Design review: a nanobody against 6-carboxy-5,6,7,8-tetrahydropterin synthase

Target, 6-carboxy-5,6,7,8-tetrahydropterin synthase (possibly one domain of it): MYQLAICRDFIAQHYLVGGDWGAENQRHSHHYRVEIQIEHDRLDSHGYLIDIVDLENALSAVIERFKDVTLNDLSEFDGLNPSLEHFARIIHEGLQSRLDFGEQKLIVKLWENERDWAGYRE
Binder at the start, a 116-residue nanobody: EVQLQASGGGLVQAGGSLRLSCAASRSLSDYLAQGWYRQAPGKQRELVASIKLNGKANYPDSVKGRFAISRDNAENTVYLQMNSLKPEDTAVYYCNTLGYGGKDFWGQGTQVTVSS

Co-folded model of the target and the binder:
Amino acid sequence: MYQLAICRDFIAQHYLVGGDWGAENQRHSHHYRVEIQIEHDRLDSHGYLIDIVDLENALSAVIERFKDVTLNDLSEFDGLNPSLEHFARIIHEGLQSRLDFGEQKLIVKLWENERDWAGYRE
Amino acid sequence: EVQLQASGGGLVQAGGSLRLSCAASRSLSDYLAQGWYRQAPGKQRELVASIKLNGKANYPDSVKGRFAISRDNAENTVYLQMNSLKPEDTAVYYCNTLGYGGKDFWGQGTQVTVSS
């Protein structure tokens, strides 16, 4: 099984709704770290999983949408709490819409601090 | 929520062409994909074209080579070029945008009638 990963950091704001979440109910900032992992058991004819430049460009486009804004204001979060779990899935969906992974597995891991993360894969 | 307005339908002879338009009230780049569907009387709604944010289009075999989907992000408009039309293409055509989490947003239909 071959693996490739890239990481980015960015800042965004959010608040949780629809319950008593304590401090999370107030608008606040997180320093997010997103890690994108690609897995497959075969390489292409040039010995690559996916072109890392294409992956970095797609991830940069996704981050540009979310950085330095309040996530609650974005249509991607209409009717959703911008929890770490939802955000990981939304990033995954945005990448799938921007790049063709074929049979390769796309895995998103998203940290909201140094320790706590949520992930999404199909 | 996004509002979609489909237009460009009408009556056309077999072998002819039509171009459908779908104007969106929000930026199409806020969504995952756009598509065109059709529904003939007594049949289920079926996909005829889709286009992802990266511009990749997909078509079922029934229309491949005859239909072409395109998107103008500056005008927030999706198009369906339909060539070599057949009576079997007669249907109400709907545009759609796919949102995050599997949410679909639909426009009102536009009638396409292909006569022999």
């Amino acid at each position: 099984m071959y693996q490739l990963a890239i990481c980015r950091d960015f800042i965004a704001q959010h608040y949780l709704v629809g319950g008593d979440w304590g401090a999370e109910n107030q608008r606040h900032s997180h320093h997010y770290r997103v890690e994108i992992q690609i897995e497959h058991d075969r390489l292409d004819s040039h010995g690559y999983l996916i072109d890392i430049v294409d992956l970095e460009n797609a991830l940069s486009a996704v981050i540009e949408r979310f950085k330095d804004v309040t996530l609650n204001d974005l249509s991607e979060f209409d009717g959703l709490n911008p929890s770490l779990e939802h955000f990981a899935r939304i990033i995954h969906e945005g990448l799938q819409s921007r790049l063709d992974f074929g049979e390769q597995k796309l895995i998103v891991k998203l940290w909201e601090n140094e320790r706590d993360w949520a992930g999404y894969r199909e | 929520e996004v509002q979609l307005q489909a237009s460009g339908g009408g009556l056309v002879q077999a072998g002819g062409s039509l171009r459908l338009s779908c104007a969106a009230s929000r930026s199409l780049s806020d969504y995952l994909a756009q598509g065109w569907y059709r529904q003939a009387p007594g049949k289920q709604r079926e996909l005829v074209a889709s286009i992802k944010l990266n511009g990749k289009a997909n078509y079922p075999d029934s229309v491949k080579g005859r239909f072409a989907i395109s998107r103008d992000n500056a005008e927030n408009t999706v198009y369906l070029q339909m060539n070599s039309l057949k009576p079997e293409d007669t249907a109400v055509y709907y545009c759609n945008t796919l949102g995050y989490g599997g949410k679909d947003f639909w426009g009102q239909g536009t009638q396409v009638t292909v006569s022999s």

Residues are numbered sequentially along each chain as shown, so the binder's numbers are not those of an antibody scheme. Everything here, structures and outcomes alike, was computed from a model's own judgment of the interface, and nothing was measured.

The site on the target combined helical residues (Arg65, His86, Arg89, Ile90, Glu93, Gly94 and Gln96 to Arg98) with loop residues (Ser75, Glu76, Asp78, Leu80, Leu99 and Asp100). It was a mixed surface, with acidic and basic side chains set around a few greasy ones. The starting binder met it with all three of its variable loops. In the first, Asp30 formed a salt bridge with the target's Arg65, and Leu32 packed against Glu93 and Ser97. In the second, Lys52, Leu53 and Asn54 lay along the stretch from Gln96 to Arg98, while Lys56 paired with Asp100. In the third, Tyr100 covered Glu76, Ile90 and Glu93, the backbone of Gly101 bonded to Glu93, and Lys103 reached the backbone of Asp78.

The first candidate carried Lys56 to His, in the second loop. Introducing this swap into the binder increased its predicted affinity for the target, and the variant became the parent. Lys56 had made a salt bridge with the target's Asp100; His56 made a hydrogen bond to the same residue and packed against it. Nearby, Lys52 gained a bond to the backbone of Leu99 and Asn54 one to Asp100, although Leu32 lost its backbone bond to Ser97. A plausible reason is that the flat, polar ring of histidine could both bond to Asp100 and lie against it.

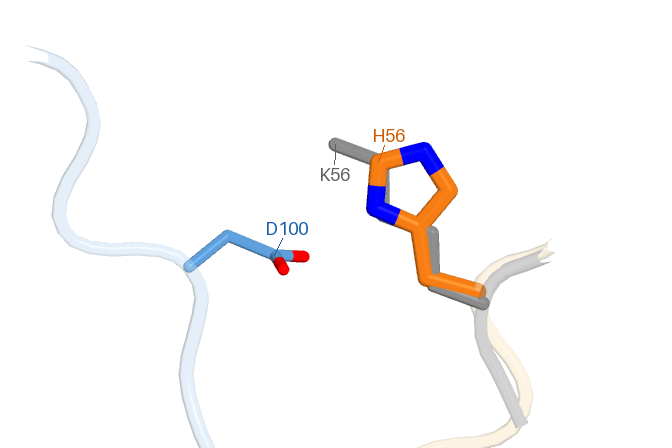
Close-up of Lys56 to His, with the old side chain in gray, the new one in orange and the target's Asp100 in blue. Throughout, dashed lines are the polar contacts of just the one model drawn; the discussion ignores those that don't recur across predictions.

The next candidate took Tyr100 to Asn, in the third loop. The change seemed to hurt badly in the model's prediction, and the parent stayed as it was. Tyr100 had packed on the target's Glu76, Ile90, Glu93 and Gly94. With Asn100 the model found no placement it trusted, so there were no new contacts to compare. Asparagine is smaller, polar and without an aromatic ring, and probably could not cover that patch.

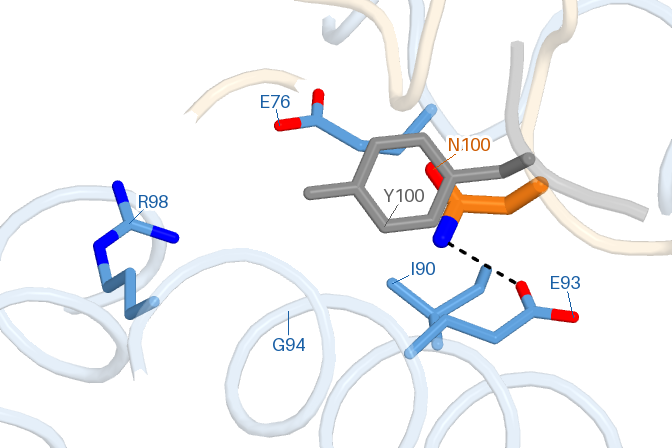
Close-up of Tyr100 to Asn, with the target's Glu76, Ile90, Glu93, Gly94 and Arg98.

Tyr100 to Ile tested the same position with a greasy side chain. One would have expected this variant, on the model's prediction, to bind the target much more weakly than the parent, which was kept. The packing on Glu76, Ile90, Glu93 and Gly94 was again at stake, and again the variant had no reliable pose. Isoleucine is hydrophobic but lacks the broad ring of tyrosine, which suggests that greasiness alone did not meet the need here.

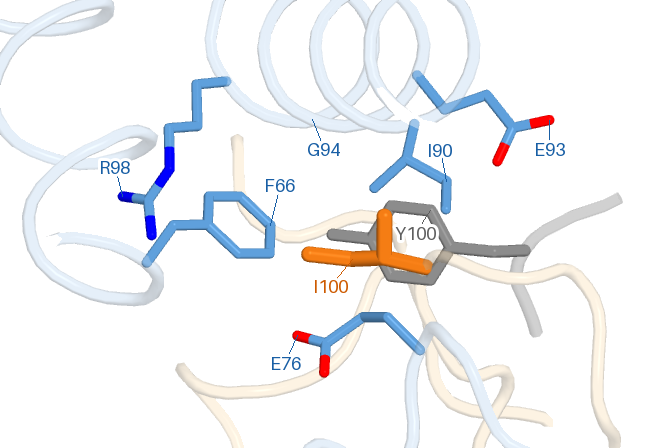
Close-up of Tyr100 to Ile, with the target's Phe66, Glu76, Ile90, Glu93, Gly94 and Arg98.

One residue along, the candidate was Gly101 to Ser. For the binder carrying it, association with the target was predicted to be strongly disfavored relative to the parent, which did not change. Gly101 had touched the target through its backbone, with a hydrogen bond to Glu93. The serine variant could not be placed with confidence. Serine is small and still has a backbone able to make such a bond, so the contacts do not explain the size of the loss.

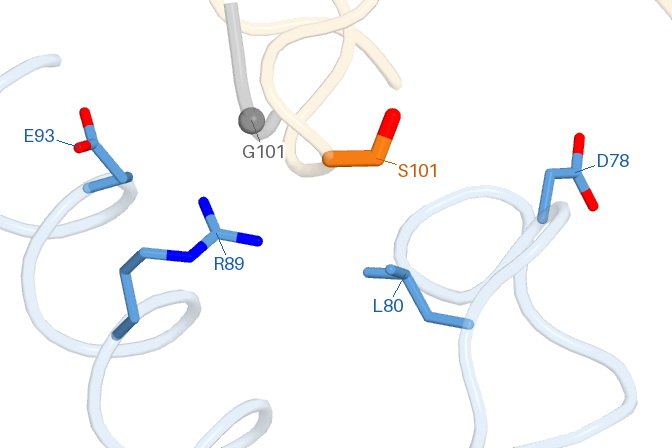
Close-up of Gly101 to Ser, with the target's Asp78, Leu80, Arg89 and Glu93.

Asp30 to Trp came next, in the first loop. For this swap, predicted binding to the target was higher, and the variant became the new parent, with His56 retained. Asp30 had made a salt bridge with the target's Arg65; Trp30 gave up that charge pairing and packed on the arginine instead. Leu32 and Leu53 each gained a backbone bond to Ser97. The likely gain lay in the large aromatic surface of tryptophan, which can stack well against an arginine side chain.

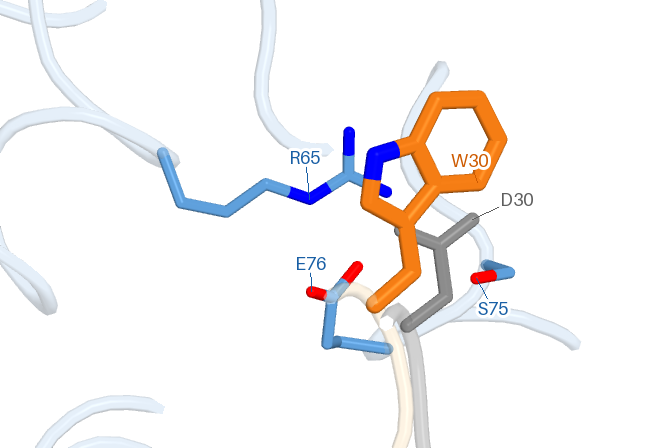
Close-up of Asp30 to Trp, with the target's Arg65, Ser75 and Glu76.

The following candidate cut Lys52 back to Ala, in the second loop. If we introduced this swap, what we would see, according to the model, was much looser binding, and the parent stood. Lys52 had bonded to the backbone of the target's Gln96, packed on Ser97 and made a salt bridge with Asp100. Alanine has neither the length nor the charge to replace those contacts, which probably accounts for the loss, though the model offered no dependable pose to check.

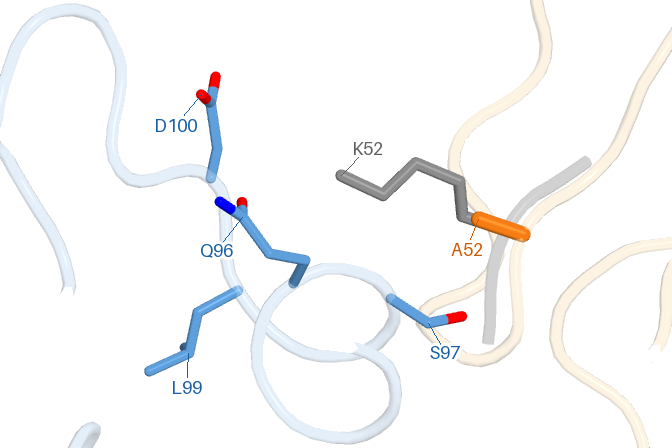
Close-up of Lys52 to Ala, with the target's Gln96, Ser97, Leu99 and Asp100.

Asn54 to Arg was tried two residues further on. Introducing it into the binder sharply decreased the predicted affinity for the target, and the parent was kept. Asn54 had shared a backbone-to-backbone bond with the target's Ser97, packed on Arg98 and bonded to Asp100. The arginine variant settled into no credible pose. A long, positively charged side chain beside the target's own Arg98 was probably both too bulky and repelled.

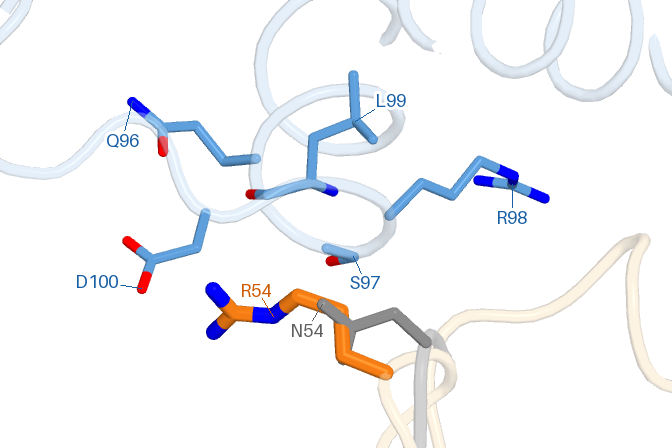
Close-up of Asn54 to Arg, with the target's Gln96, Ser97, Arg98, Leu99 and Asp100.

Lys52 to His returned to the second loop. The change seemed to hurt, by a wide margin in the prediction, and the parent remained. The contacts at risk were those of Lys52 with the backbone of Gln96, with Ser97 and with Asp100, and the model had no confident arrangement for the histidine in their place. Histidine can bond to an acid, but it is shorter than lysine and carries a full positive charge less readily, so it probably could not serve all three contacts together.

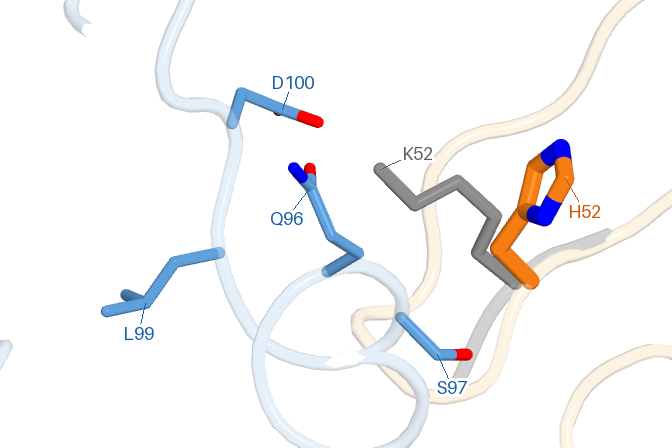
Close-up of Lys52 to His, the variant laid onto the earlier design's pose, with the target's Gln96, Ser97, Leu99 and Asp100.

In the third loop, the next candidate was Gly102 to Asp. One would have expected this variant, as modelled, to bind the target far more weakly than the parent, which was retained. Gly102 had only grazed the target's Glu93, so there was little contact to lose. The aspartate variant had no trustworthy pose. The simplest inference is that a new negative charge beside the negative Glu93 was unwelcome.

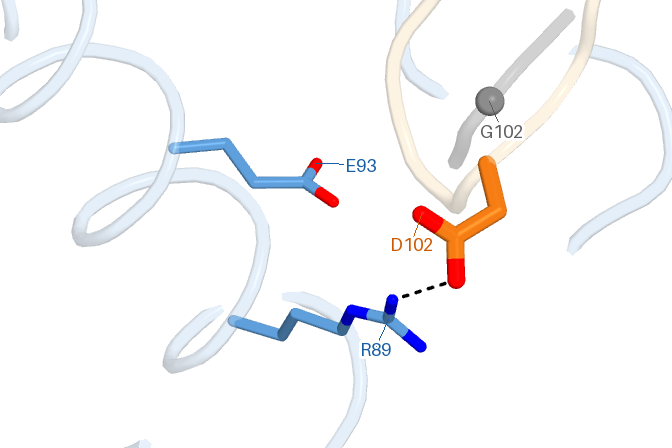
Close-up of Gly102 to Asp, with the target's Arg89 and Glu93.

Tyr100 to Leu revisited the tyrosine. For the binder carrying it, association with the target was predicted to be heavily disfavored relative to the parent, which was unchanged. As before, the tyrosine's cover over Glu76, Ile90, Glu93 and Gly94 was what the swap removed, and no firm pose replaced it. Leucine is a fair-sized greasy side chain, yet it has no aromatic ring, and that shortfall is the likeliest reason.

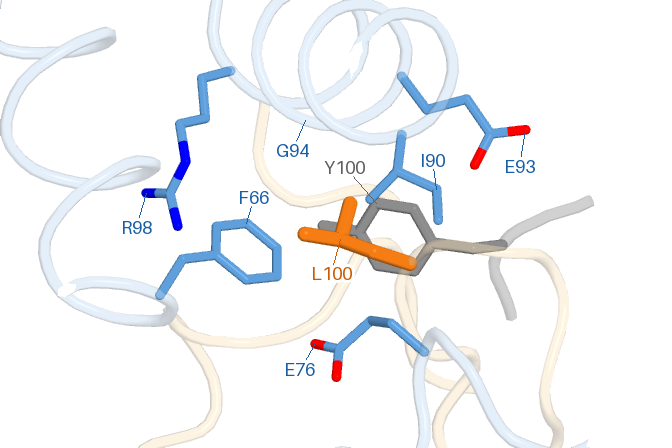
Close-up of Tyr100 to Leu, with the target's Phe66, Glu76, Ile90, Glu93, Gly94 and Arg98.

Asp104 to Gln lay at the far end of the third loop. For this swap, predicted binding to the target held about steady, and the parent was not replaced. Neither Asp104 nor Gln104 had a lasting contact with the target. Removing a negative charge there therefore had little to act on, which fits the flat result.

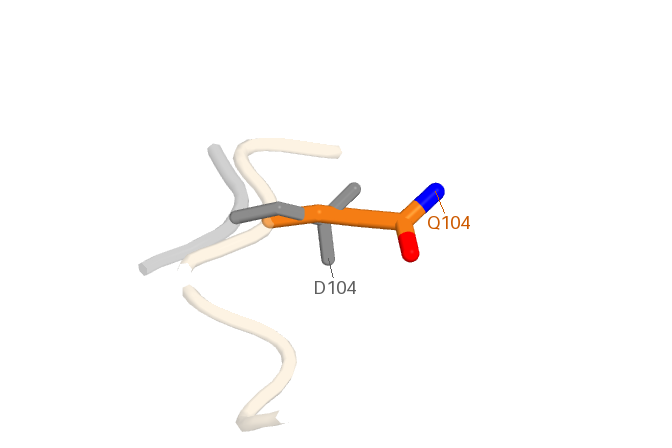
Close-up of Asp104 to Gln, where no target residue is close enough to be drawn.

Gly101 to Tyr put a large side chain where the parent had none. If we introduced this swap, what we would see was tighter predicted binding, and the variant became the parent, alongside Trp30 and His56. Gly101 had offered only its backbone bond to the target's Glu93. Tyr101 kept that bond, packed on Leu80, His86, Arg89 and Ile90, and added a hydrogen bond to His86. The new aromatic surface, with a polar group to spare, probably suited this mixed patch.

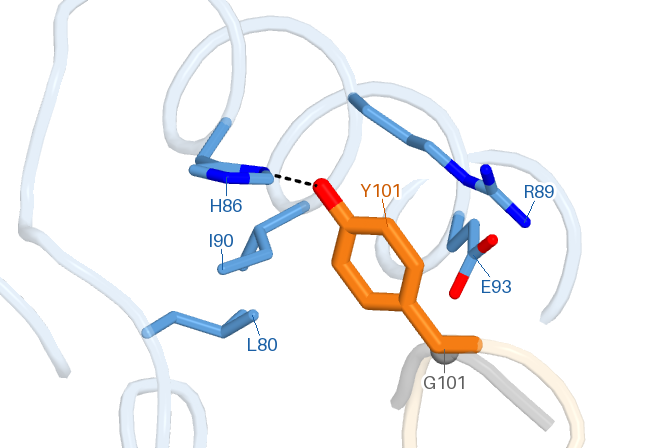
Close-up of Gly101 to Tyr, with the target's Leu80, His86, Arg89, Ile90 and Glu93.

Trp30 to Asp restored the original residue at that position, now with Tyr101 present. Introducing it into the binder decreased its predicted affinity for the target, and the parent kept Trp30. Asp30 recovered the salt bridge with the target's Arg65 but gave up the tryptophan's packing, and Tyr100 lost its contact with Gly94. On this evidence, broad contact with Arg65 seemed worth more than the charge pair.

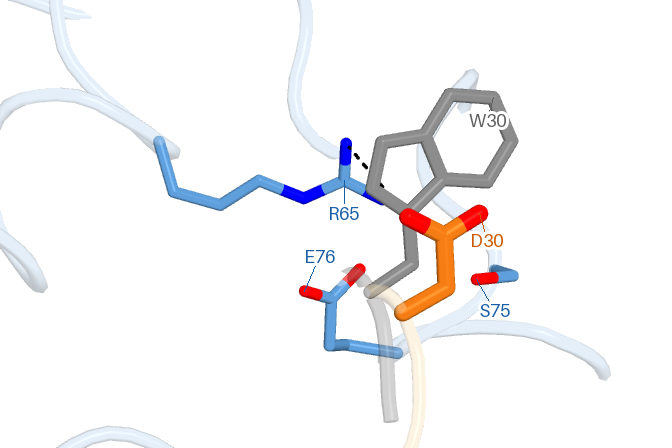
Close-up of Trp30 to Asp, with the target's Arg65, Ser75 and Glu76.

Lys52 to Ala was then repeated on the newer parent. The change seemed to hurt, again severely in the prediction, and was not carried forward. Lys52 now bonded to the backbone of both Gln96 and Leu99, packed on Ser97 and paired with Asp100. This time the variant could be examined: Ala52 only skimmed Ser97, and Leu53 lost its backbone-to-backbone bond with that residue. The loss of lysine's reach and charge remains the likely cause.

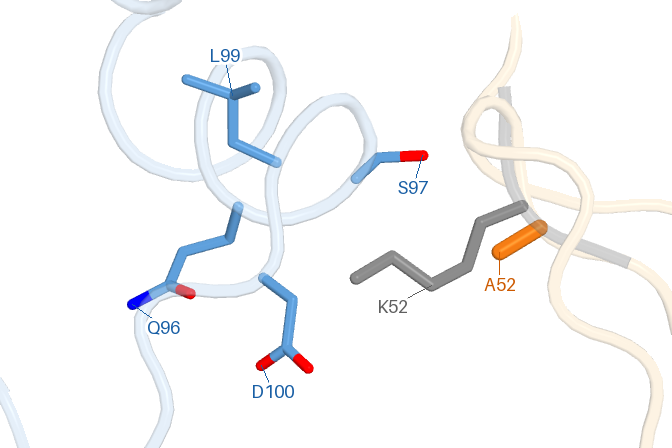
Close-up of Lys52 to Ala on the newer parent, with the target's Gln96, Ser97, Leu99 and Asp100.

Ser29 to Asp was a swap at the edge of the first loop. One would have expected this variant, by the model's estimate, to bind the target about as tightly as the parent, which stayed in place. Both Ser29 and Asp29 came only marginally near the target's Arg98. An acid might in principle attract an arginine, but the contact was probably too slight for the charge to matter.

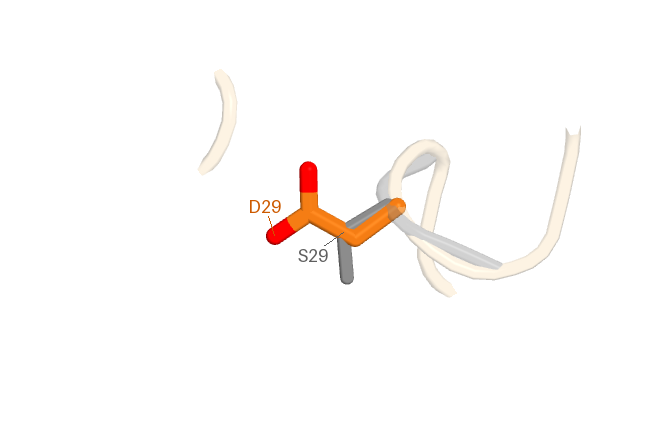
Close-up of Ser29 to Asp, where no target residue is close enough to be drawn.

Lys52 to Thr tried a small polar side chain in the second loop. For the binder carrying it, association with the target was predicted to be much less favorable than for the parent, which was kept. The lysine's bonds to the backbone of Gln96 and Leu99, its packing on Ser97 and its salt bridge with Asp100 were all in question, and the variant yielded no pose worth trusting. Threonine is short and uncharged, so it probably could not stand in.

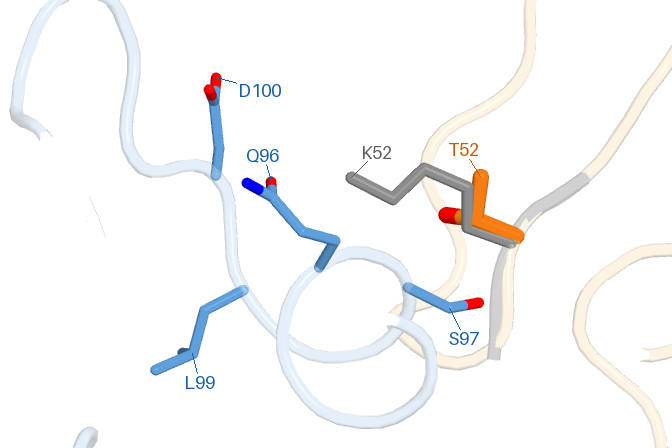
Close-up of Lys52 to Thr, with the target's Gln96, Ser97, Leu99 and Asp100.

Trp30 to Thr reduced the side chain in the first loop. For this swap, predicted binding to the target was lower, and Trp30 stayed in the parent. Thr30 still packed on the target's Arg65, while Tyr100 again lost its contact with Gly94. Threonine offers much less surface than tryptophan and no aromatic ring, which probably made its hold on the arginine poorer.

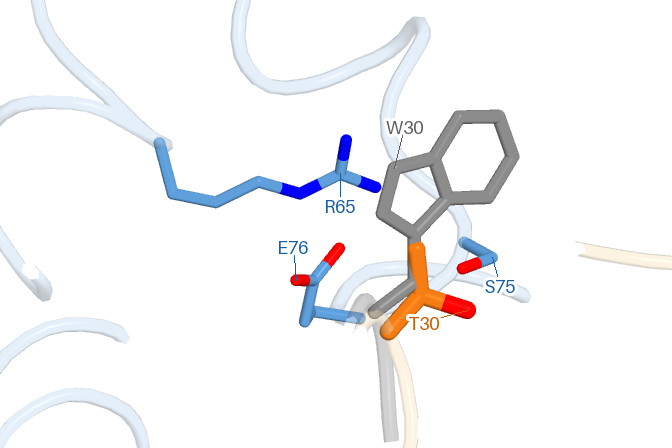
Close-up of Trp30 to Thr, with the target's Arg65, Ser75 and Glu76.

Leu53 to Asn was a swap in the middle of the second loop. If we introduced it, what we would see was looser predicted binding, and the parent was left alone. Asn53 kept the backbone-to-backbone bond with the target's Ser97, along with a hydrogen bond to and packing on that residue, but it lost the leucine's packing on Arg98. Leu32 also lost its backbone bond to Ser97, and Lys52 its salt bridge with Asp100. The smaller greasy surface of asparagine may be part of the reason.

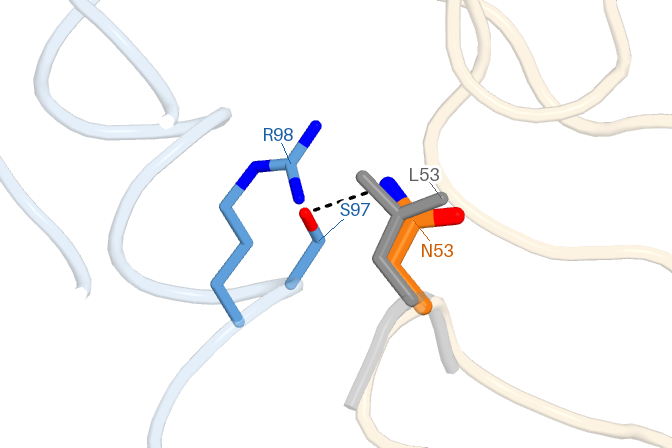
Close-up of Leu53 to Asn, with the target's Ser97 and Arg98.

The best design was therefore the parent carrying His56, Trp30 and Tyr101. It was predicted to bind far better than the starting binder, with moderate confidence in its modelled interface.

Final binder: EVQLQASGGGLVQAGGSLRLSCAASRSLSWYLAQGWYRQAPGKQRELVASIKLNGHANYPDSVKGRFAISRDNAENTVYLQMNSLKPEDTAVYYCNTLGYYGKDFWGQGTQVTVSS

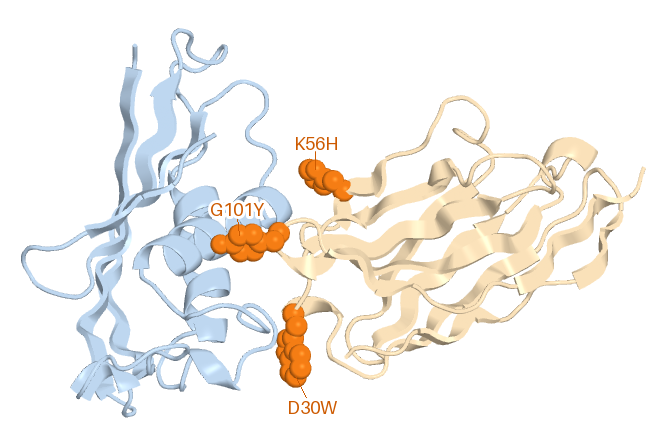
The whole final complex, with the target in pale blue, the binder in pale orange, and the side chains that differ from the start shown as orange spheres.

What the predictions favor for this target is a binder that keeps a few anchors and adds aromatic surface around them. Position 52 needs a lysine: alanine, histidine and threonine all failed badly there, and only lysine had the length and charge to serve Gln96, Ser97, Leu99 and Asp100. Position 100 needs its tyrosine, since asparagine, isoleucine and leucine all fell far short; whether another aromatic would do was not tested. Position 30 favors the broad ring of tryptophan against Arg65 over aspartate or threonine. Position 56 favors histidine over lysine beside Asp100, on the strength of a single comparison. Position 101 favors a tyrosine that can reach Leu80, His86, Arg89 and Ile90. Serine did badly there, for reasons the contacts leave open, and it was tried before Trp30 was in place. Leucine at 53 is worth keeping over asparagine for its contact with Arg98. What to avoid, with one trial behind each, is a long positive side chain at position 54, near Arg98, and a negative one at position 102, near Glu93. Positions 29 and 104 sit at the margin, and the single swap tried at each made little predicted difference, so effort is better spent elsewhere.